# A nanobody against a helical patch of DsbA

This site on disulfide bond formation protein DsbA from Massilia posed a mixed chemical problem. A binder had to cover helical methionine, alanine and valine side chains while accommodating the arginine, glutamate and glutamine beside them. Every verdict on binding came from a prediction, and the structures too were computed rather than measured.

Target sequence: MPAIVSIHQDDHMIGSRDATIVLIEYGDYQCPYCRRAHAAVKHLQRRLGKQLLFAYRHFPLTNMHPYAEMAAEAAEAAGVQGRFWDMHDALFALQPQFGPHLVADLADRMEIDHDQLLDDLKRRRFQPVVERMAAEGTHLGAARTPTFFINGERHTGDSDEASLATAIMRFVA

Starting nanobody: QVQLQESGGGLVQAGGSLRLSCAASGNLSSLPMVGWYRQAPGKEREFVAAIFRDGDAIYADSVKGRFTISRDNAKNTVYLQMNSLKPEDTAVYYCASLDPRYWGQGTQVTVSS

Predicted starting complex, target first:
């Protein structure tokens, strides 16, 4: 029984709300498969244009990836300064070598207040948001990263561009 | 409002080749992609291949290396070249865009052993 997963008002999303295809990712900034999926999603966004709405949700694998939760919190902290997607892209671009020092350097390059970002991380301001997304992901059947939902249905195949595109096309069938 | 019409099906022996055509009623370039699907008797419709506006293509694993999808914008037509055909390729073949509100009649491909 597949869960139907829909966009929330507070989701981080790119694309048109009128899109035919809604792609939701539960991901982890330290996961190598998520880094490869990031490239695949970028390419799909260019090709599908207005037909694709993409949302990213946090699912840090804290038992395996010691900085994944901090990275998710950094993306949220950048988000309240209007730079969620810039931090999102940078965190995947700097994998696997990111850590607390690189996050501060990224904030400076994005012209956001890095002192505020570091304070947000120190106080764990966004840990509750990240924890809620991860719990939601578990409840909806995410067991690994990346986990994709296409028009509300969980994608069970590989997360490379061809596999995602094929699944999108099969949804049409 | 672009409509798509399939043609080119027929009966062919295993190992043979066939080329299907998907003719668009309007500007093919207005579609971000066009896909081929097939449905064998008693089976669900399945994805075969798709071509994006930029000319890149994706294929189902079962047809990779045997089928080639292509487009001719001047003729407003997408083609599916099917080589090394097998009996399991027997199906009605349909072409469609990403948001098909209806499916056409399709074109029958029958591969005899």
């Amino acid at each position: 029984m597949p869960a139907i997963v829909s966009i929330h008002q507070d989701d981080h999303m790119i694309g048109s709300r009128d899109a035919t295809i809604v792609l939701i990712e539960y991901g982890d900034y330290q996961c190598p498969y998520c880094r490869r999926a990031h490239a695949a999603v970028k390419h799909l966004q260019r090709r599908l244009g207005k037909q694709l709405l993409f949302a990213y949700r946090h699912f840090p694998l804290t038992n395996m990836h010691p900085y994944a939760e901090m990275a998710a919190e950094a993306a949220e902290a950048a988000g309240v300064q209007g730079r969620f997607w810039d931090m999102h892209d940078a965190l995947f671009a700097l994998q696997p070598q990111f850590g607390p020092h690189l996050v501060a350097d990224l904030a400076d390059r994005m012209e956001i207040d890095h002192d505020q970002l570091l304070d947000d991380l120190k106080r764990r301001r966004f840990q509750p948001v990240v924890e809620r997304m991860a719990a939601e992901g578990t409840h909806l059947g995410a067991a690994r990263t990346p986990t994709f939902f296409i028009n509300g249905e969980r994608h069970t195949g590989d997360s490379d561009e061809a596999s995602l595109a094929t699944a999108i096309m099969r949804f049409v069938a | 409002q672009v409509q798509l019409q399939e043609s080119g099906g027929g009966l062919v022996q295993a190992g043979g080749s066939l080329r299907l055509s998907c003719a668009a009623s309007g500007n093919l370039s207005s579609l971000p992609m066009v896909g081929w699907y097939r449905q064998a008797p008693g089976k669900e419709r399945e994805f075969v291949a798709a071509i994006f506006r930029d000319g890149d293509a994706i294929y189902a694993d079962s047809v990779k290396g045997r089928f080639t999808i292509s487009r001719d914008n001047a003729k407003n037509t997408v083609y599916l070249q099917m080589n090394s055909l097998k009996p399991e390729d027997t199906a009605v073949y349909y072409c469609a865009s990403l948001d098909p509100r209806y499916w056409g009649q399709g074109t029958q491909v029958t591969v005899s052993s």

Numbering ran sequentially along each chain, without an antibody scheme. Initially, the binder's framework residues Y37, F47 and W103 covered target T166, M169, V172 and A173. CDR1 met target M169, CDR2 reached R47, A165 and M169, and CDR3 lay against T20, Q51, M169 and V172. Each round modified the parent, meaning the best design so far.

## The loops around target M169, R47 and Q51

Round 1 tested M33A in CDR1, and predicted affinity decreased. The methionine had rested against target M169. The alanine variant could not be placed reliably, so lost packing was only a possible explanation, and the parent was kept.

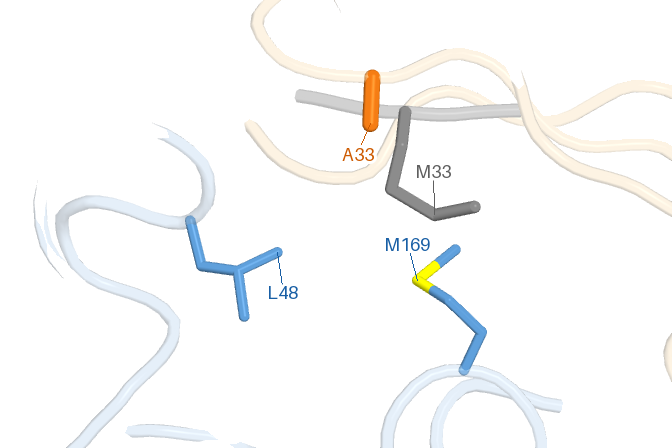
M33A near target L48 and M169, with the old side chain gray, the new one orange and target residues blue. Here and below, any dashes link polar atoms that lie close in one sampled model; only those that persist from model to model count as bonds in the text.

In round 2, F52I in CDR2 was expected to reduce affinity. The phenylalanine had lain against target R47, and the variant gave no dependable model. A flat ring may suit arginine's planar guanidinium group better than a branched chain does.

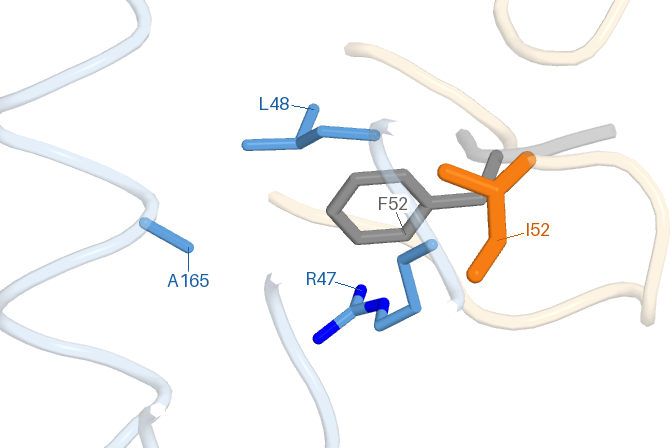
F52I beside target R47, L48 and A165.

Round 3 combined D54S and L98Q, and predicted affinity fell. Binder D54 had formed a salt bridge with target R47, while L98 touched target Q51, M169 and V172. The pair removed a charge and made a hydrophobic side chain polar, but the new geometry was uncertain and neither effect was isolated.

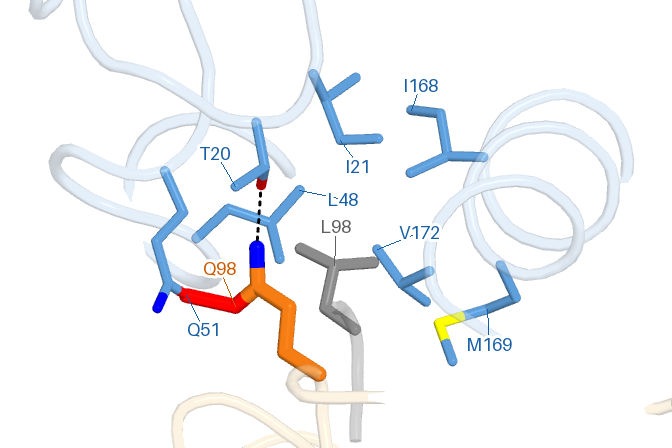
L98Q among target residues including T20, Q51, M169 and V172.

P32Q, in round 4, left predicted affinity about the same. The CDR1 proline had only grazed target R47 and Q51, and glutamine brushed R46 and R47 just as lightly. Marginal contacts seemed to have been exchanged evenly, and the starting design remained the parent.

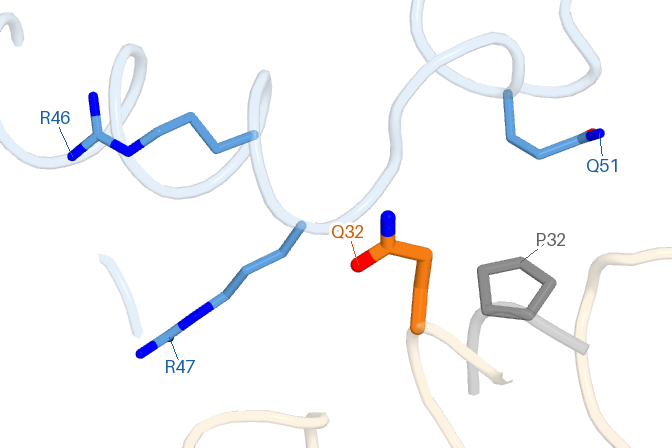
P32Q near target R46, R47 and Q51.

With F52E in round 5, predicted affinity decreased sharply. Glutamate could in principle pair with target R47, yet no credible complex emerged. As with isoleucine, losing the ring against that arginine was a plausible cause, perhaps compounded by adding an acid near binder D54 and D56.

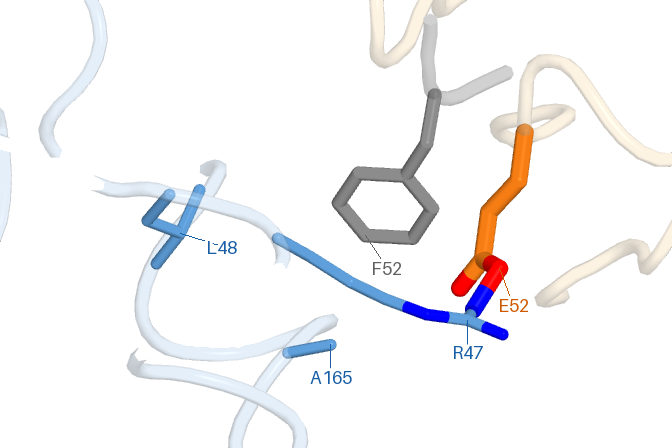
F52E beside target R47, L48 and A165.

## CDR2 and the helix bearing target A165

Round 6 introduced D56W, and predicted affinity increased. The aspartate had contacted target R47 and formed a salt bridge with it. Tryptophan gave up that bridge but stayed against R47 and extended to E161, A162 and A165. Its broad ring probably gained by covering the surface left accessible by the small alanines. This variant became the parent.

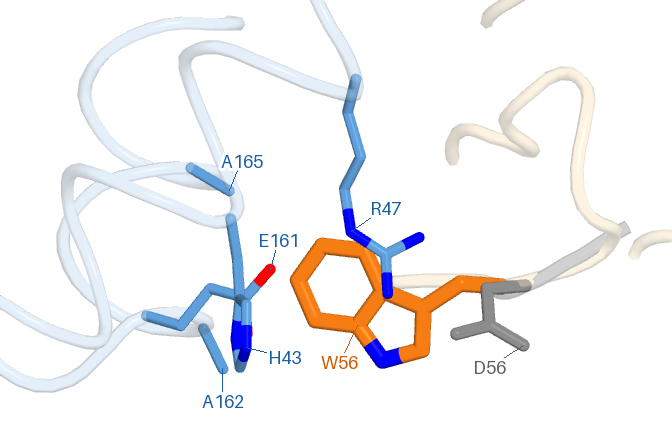
D56W with target H43, R47, E161, A162 and A165.

Predicted affinity held steady with I58L in round 7. Isoleucine had touched target A165, and leucine touched A162 as well. These equally sized hydrophobic residues appeared interchangeable here, and the parent kept I58.

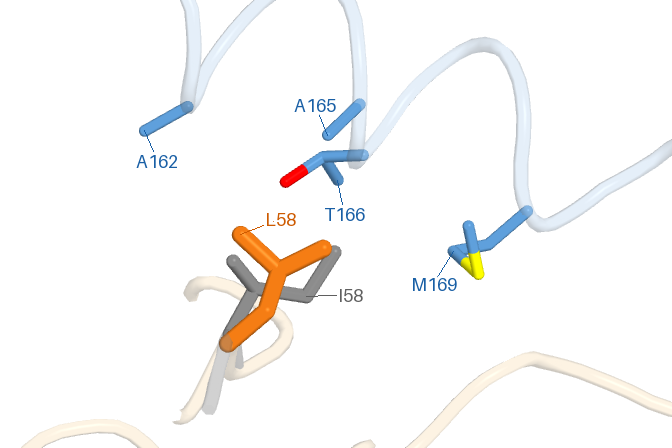
I58L near target A162, A165, T166 and M169.

## CDR3 beside target T20, Q51 and V172

Round 8 made L98I, with little change in predicted affinity. In this parent, leucine met target T20, Q51 and V172. Isoleucine retained Q51 and V172 and traded T20 for L48, apparently an even exchange, and was not adopted.

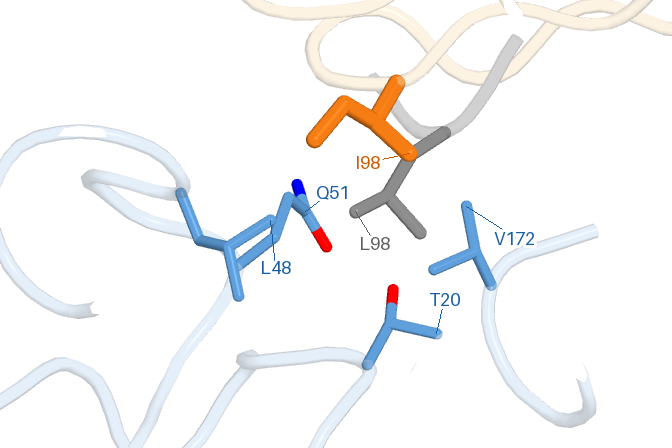
L98I among target T20, L48, Q51 and V172.

D99Y, in round 9, was expected to reduce affinity. Aspartate and tyrosine both lay against target Q51, so the larger ring found no new partner. The contacts did not explain the decrease.

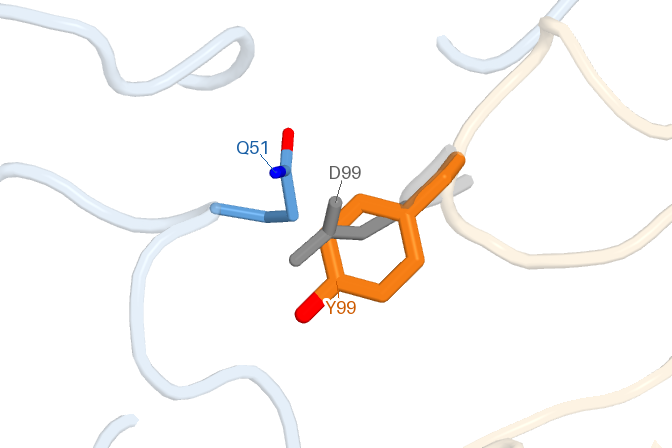
D99Y beside target Q51.

Round 10 tried L98R, and predicted affinity decreased. Arginine kept leucine's contacts with target T20, Q51 and V172, and added hydrogen bonds to T20 and the V172 backbone. These may not have repaid the cost of drawing a charged group out of water, and leucine stayed.

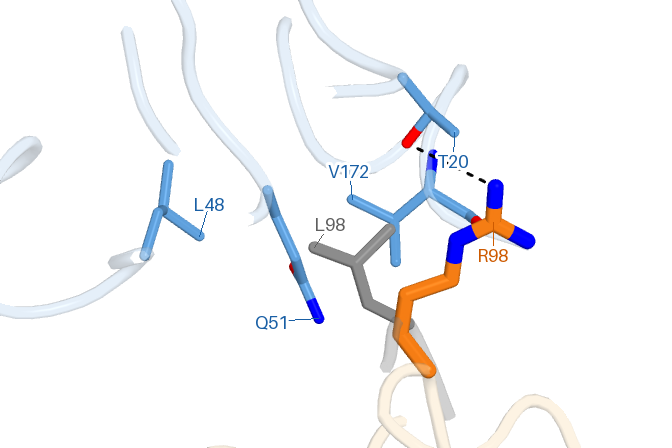
L98R among target T20, L48, Q51 and V172.

## The CDR2 and CDR3 flanks

Round 11 paired F52I with D99T, and predicted affinity dropped steeply. Binder F52 had leaned on target R47 and D99 on target Q51, but the variant had no trustworthy placement. F52I had already been unfavorable in an earlier parent, while the share due to D99T was unknown.

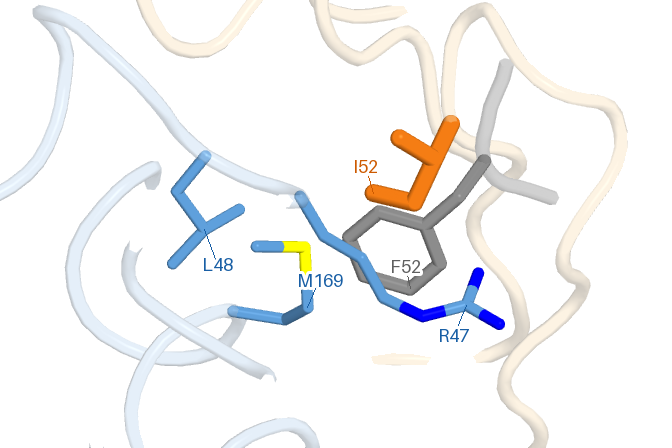
F52I near target R47, L48 and M169.

Together, D54N and L98S in round 12 were expected to reduce affinity greatly. Asparagine lacked the charge for the salt bridge to target R47, and serine lacked the bulk that leucine had set against target T20, Q51 and V172. Either loss could have mattered, as in round 3, and the bound arrangement was unresolved.

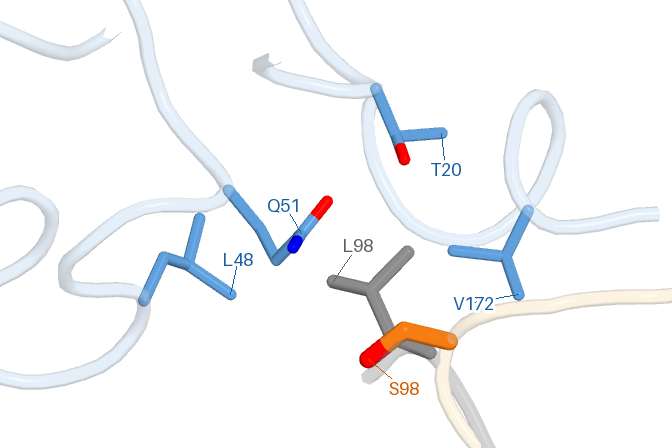
L98S laid onto the parent's pose, with target T20, L48, Q51 and V172.

Round 13 combined the reversion W56D with R101G, giving a large decrease in predicted affinity. The tryptophan had covered target R47, E161, A162 and A165, while binder R101 had touched target T20 and hydrogen-bonded to the V172 backbone. No reliable complex was obtained, possibly because both flanks lost support at once.

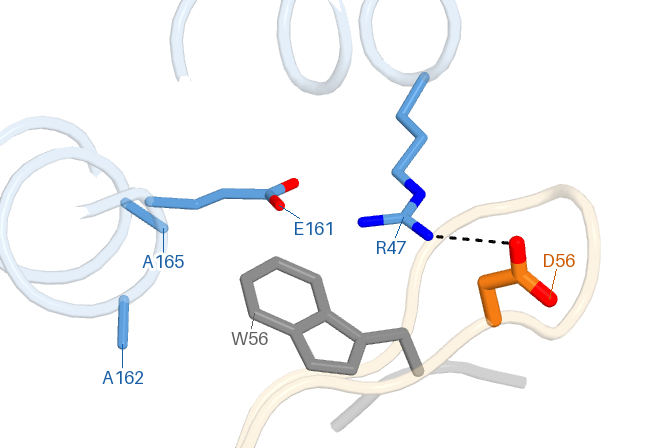
W56D with target R47, E161, A162 and A165.

After I58Y in round 14, predicted affinity decreased markedly. Isoleucine had sat against target A165, and the tyrosine variant could not be positioned with confidence. Since leucine had been tolerated, the larger, rigid ring may have crowded the helix.

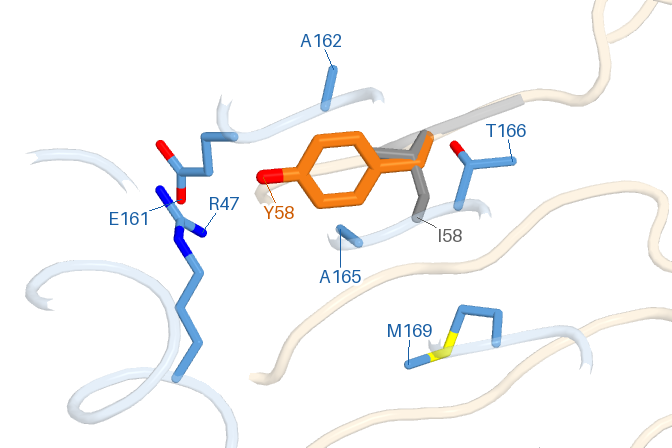
I58Y laid onto the parent's pose, near target residues including A162, A165, T166 and M169.

Round 15 tested D54E with I58Y, and predicted affinity again fell far below the parent's. The model was too uncertain to show whether the salt bridge to target R47 or the contact with A165 survived. Tyrosine alone had produced a large loss, so the round said little about the longer acid.

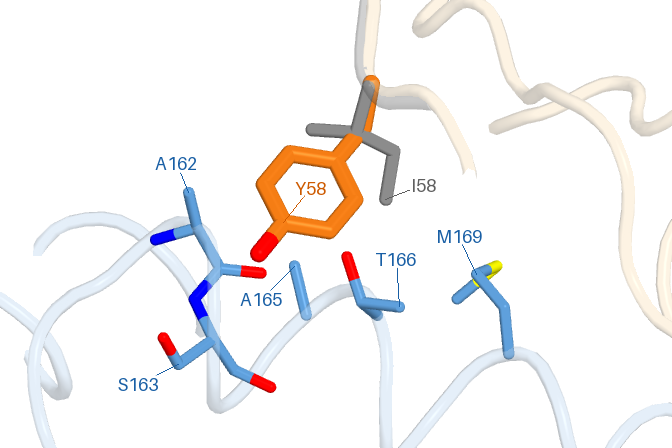
I58Y superposed on the parent's pose, with target A162, S163, A165, T166 and M169.

## The loops along target L48, A165 and M169

P32T, in round 16, was expected to enhance affinity. Proline had only skimmed target R47, whereas threonine settled against L48. Its methyl-bearing branch may have suited that leucine, a contact that glutamine had not made in round 4. The new parent carried T32 and W56.

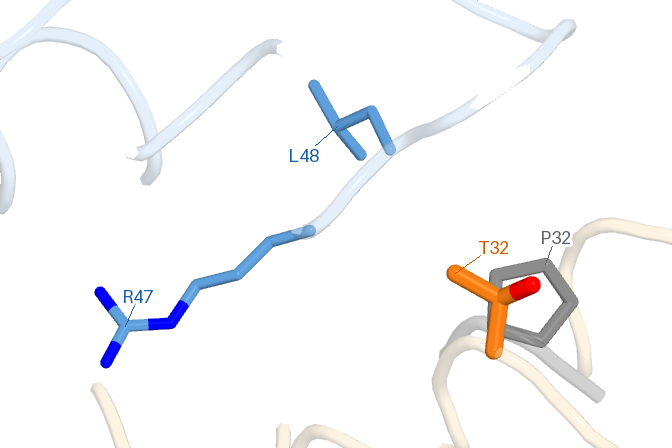
P32T beside target R47 and L48.

Round 17 joined I58V to D99Y, and predicted affinity decreased. Isoleucine's packing against target A165 gave way to faint contacts with A162, A165 and T166. In this parent, binder D99 had met target K50 and Q51 and formed a salt bridge with K50, whereas tyrosine scarcely reached Q51. Binder R101 also lost a hydrogen bond to the target A173 backbone. Both flanks appeared to loosen, and the pair was dropped.

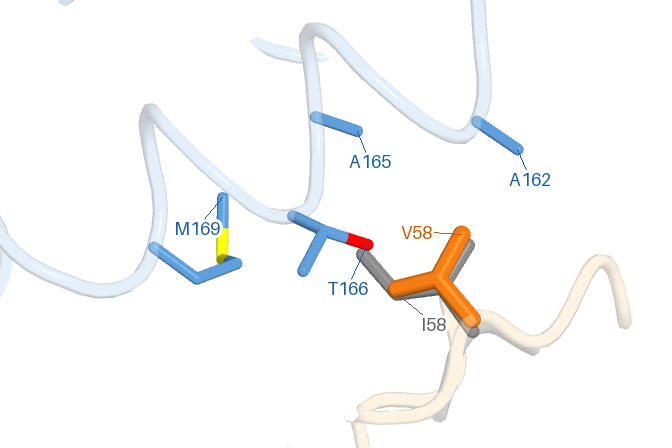
I58V near target A162, A165, T166 and M169.

Round 18 combined M33A and I58V, and predicted affinity increased. Alanine kept the contact with target M169, and valine met A162 where isoleucine had met A165. Elsewhere, binder F47 gained contact with target R170, binder A50 with M169, and binder F52 with A165. The smaller side chains may have let their neighbors sit closer. Both were carried forward, but neither earned separate credit: M33A had been unfavorable in the starting design, and I58V was never tested alone.

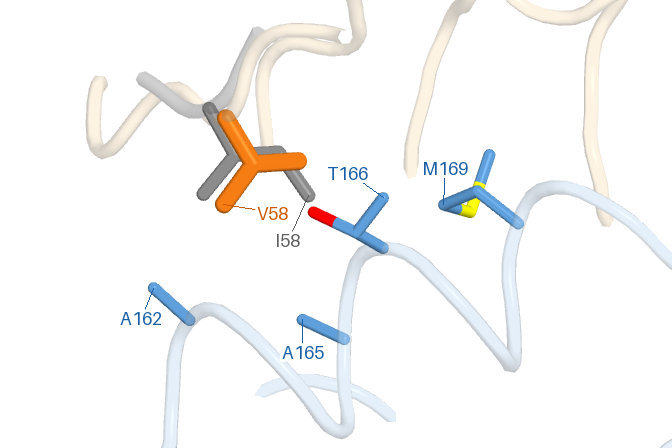
I58V alongside target A162, A165, T166 and M169.

## The whole interface

The best design carried P32T, M33A, D56W and I58V. Its predicted affinity was far above that of the start, and its interface was modelled with confidence.

Final nanobody: QVQLQESGGGLVQAGGSLRLSCAASGNLSSLTAVGWYRQAPGKEREFVAAIFRDGWAVYADSVKGRFTISRDNAKNTVYLQMNSLKPEDTAVYYCASLDPRYWGQGTQVTVSS

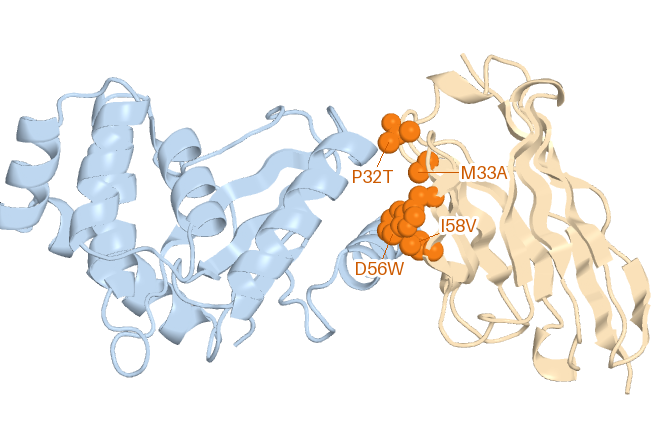
The final complex, with the target pale blue, the binder pale orange and side chains that differ from the start as orange spheres.

The predictions favored a binder that surrounded target R47 with aromatic rings at positions 52 and 56, the tryptophan at 56 also covering target E161, A162 and A165. Binder D54 supplied a salt bridge to that arginine, though it was never varied alone. Position 32 favored threonine against target L48, and position 58 a modest aliphatic side chain, with valine favored in combination with alanine at 33.

In CDR3, the predictions favored leucine or isoleucine at 98 against target Q51 and V172, and aspartate over tyrosine at 99. Binder R101 hydrogen-bonded to the target's terminal backbone, while framework Y37, F47 and W103, never substituted, covered the stretch from target T166 to A173. The changes to avoid, by these predictions, were removing the ring at 52, placing tyrosine at 58 or 99, and putting arginine, or possibly other polar residues, at 98.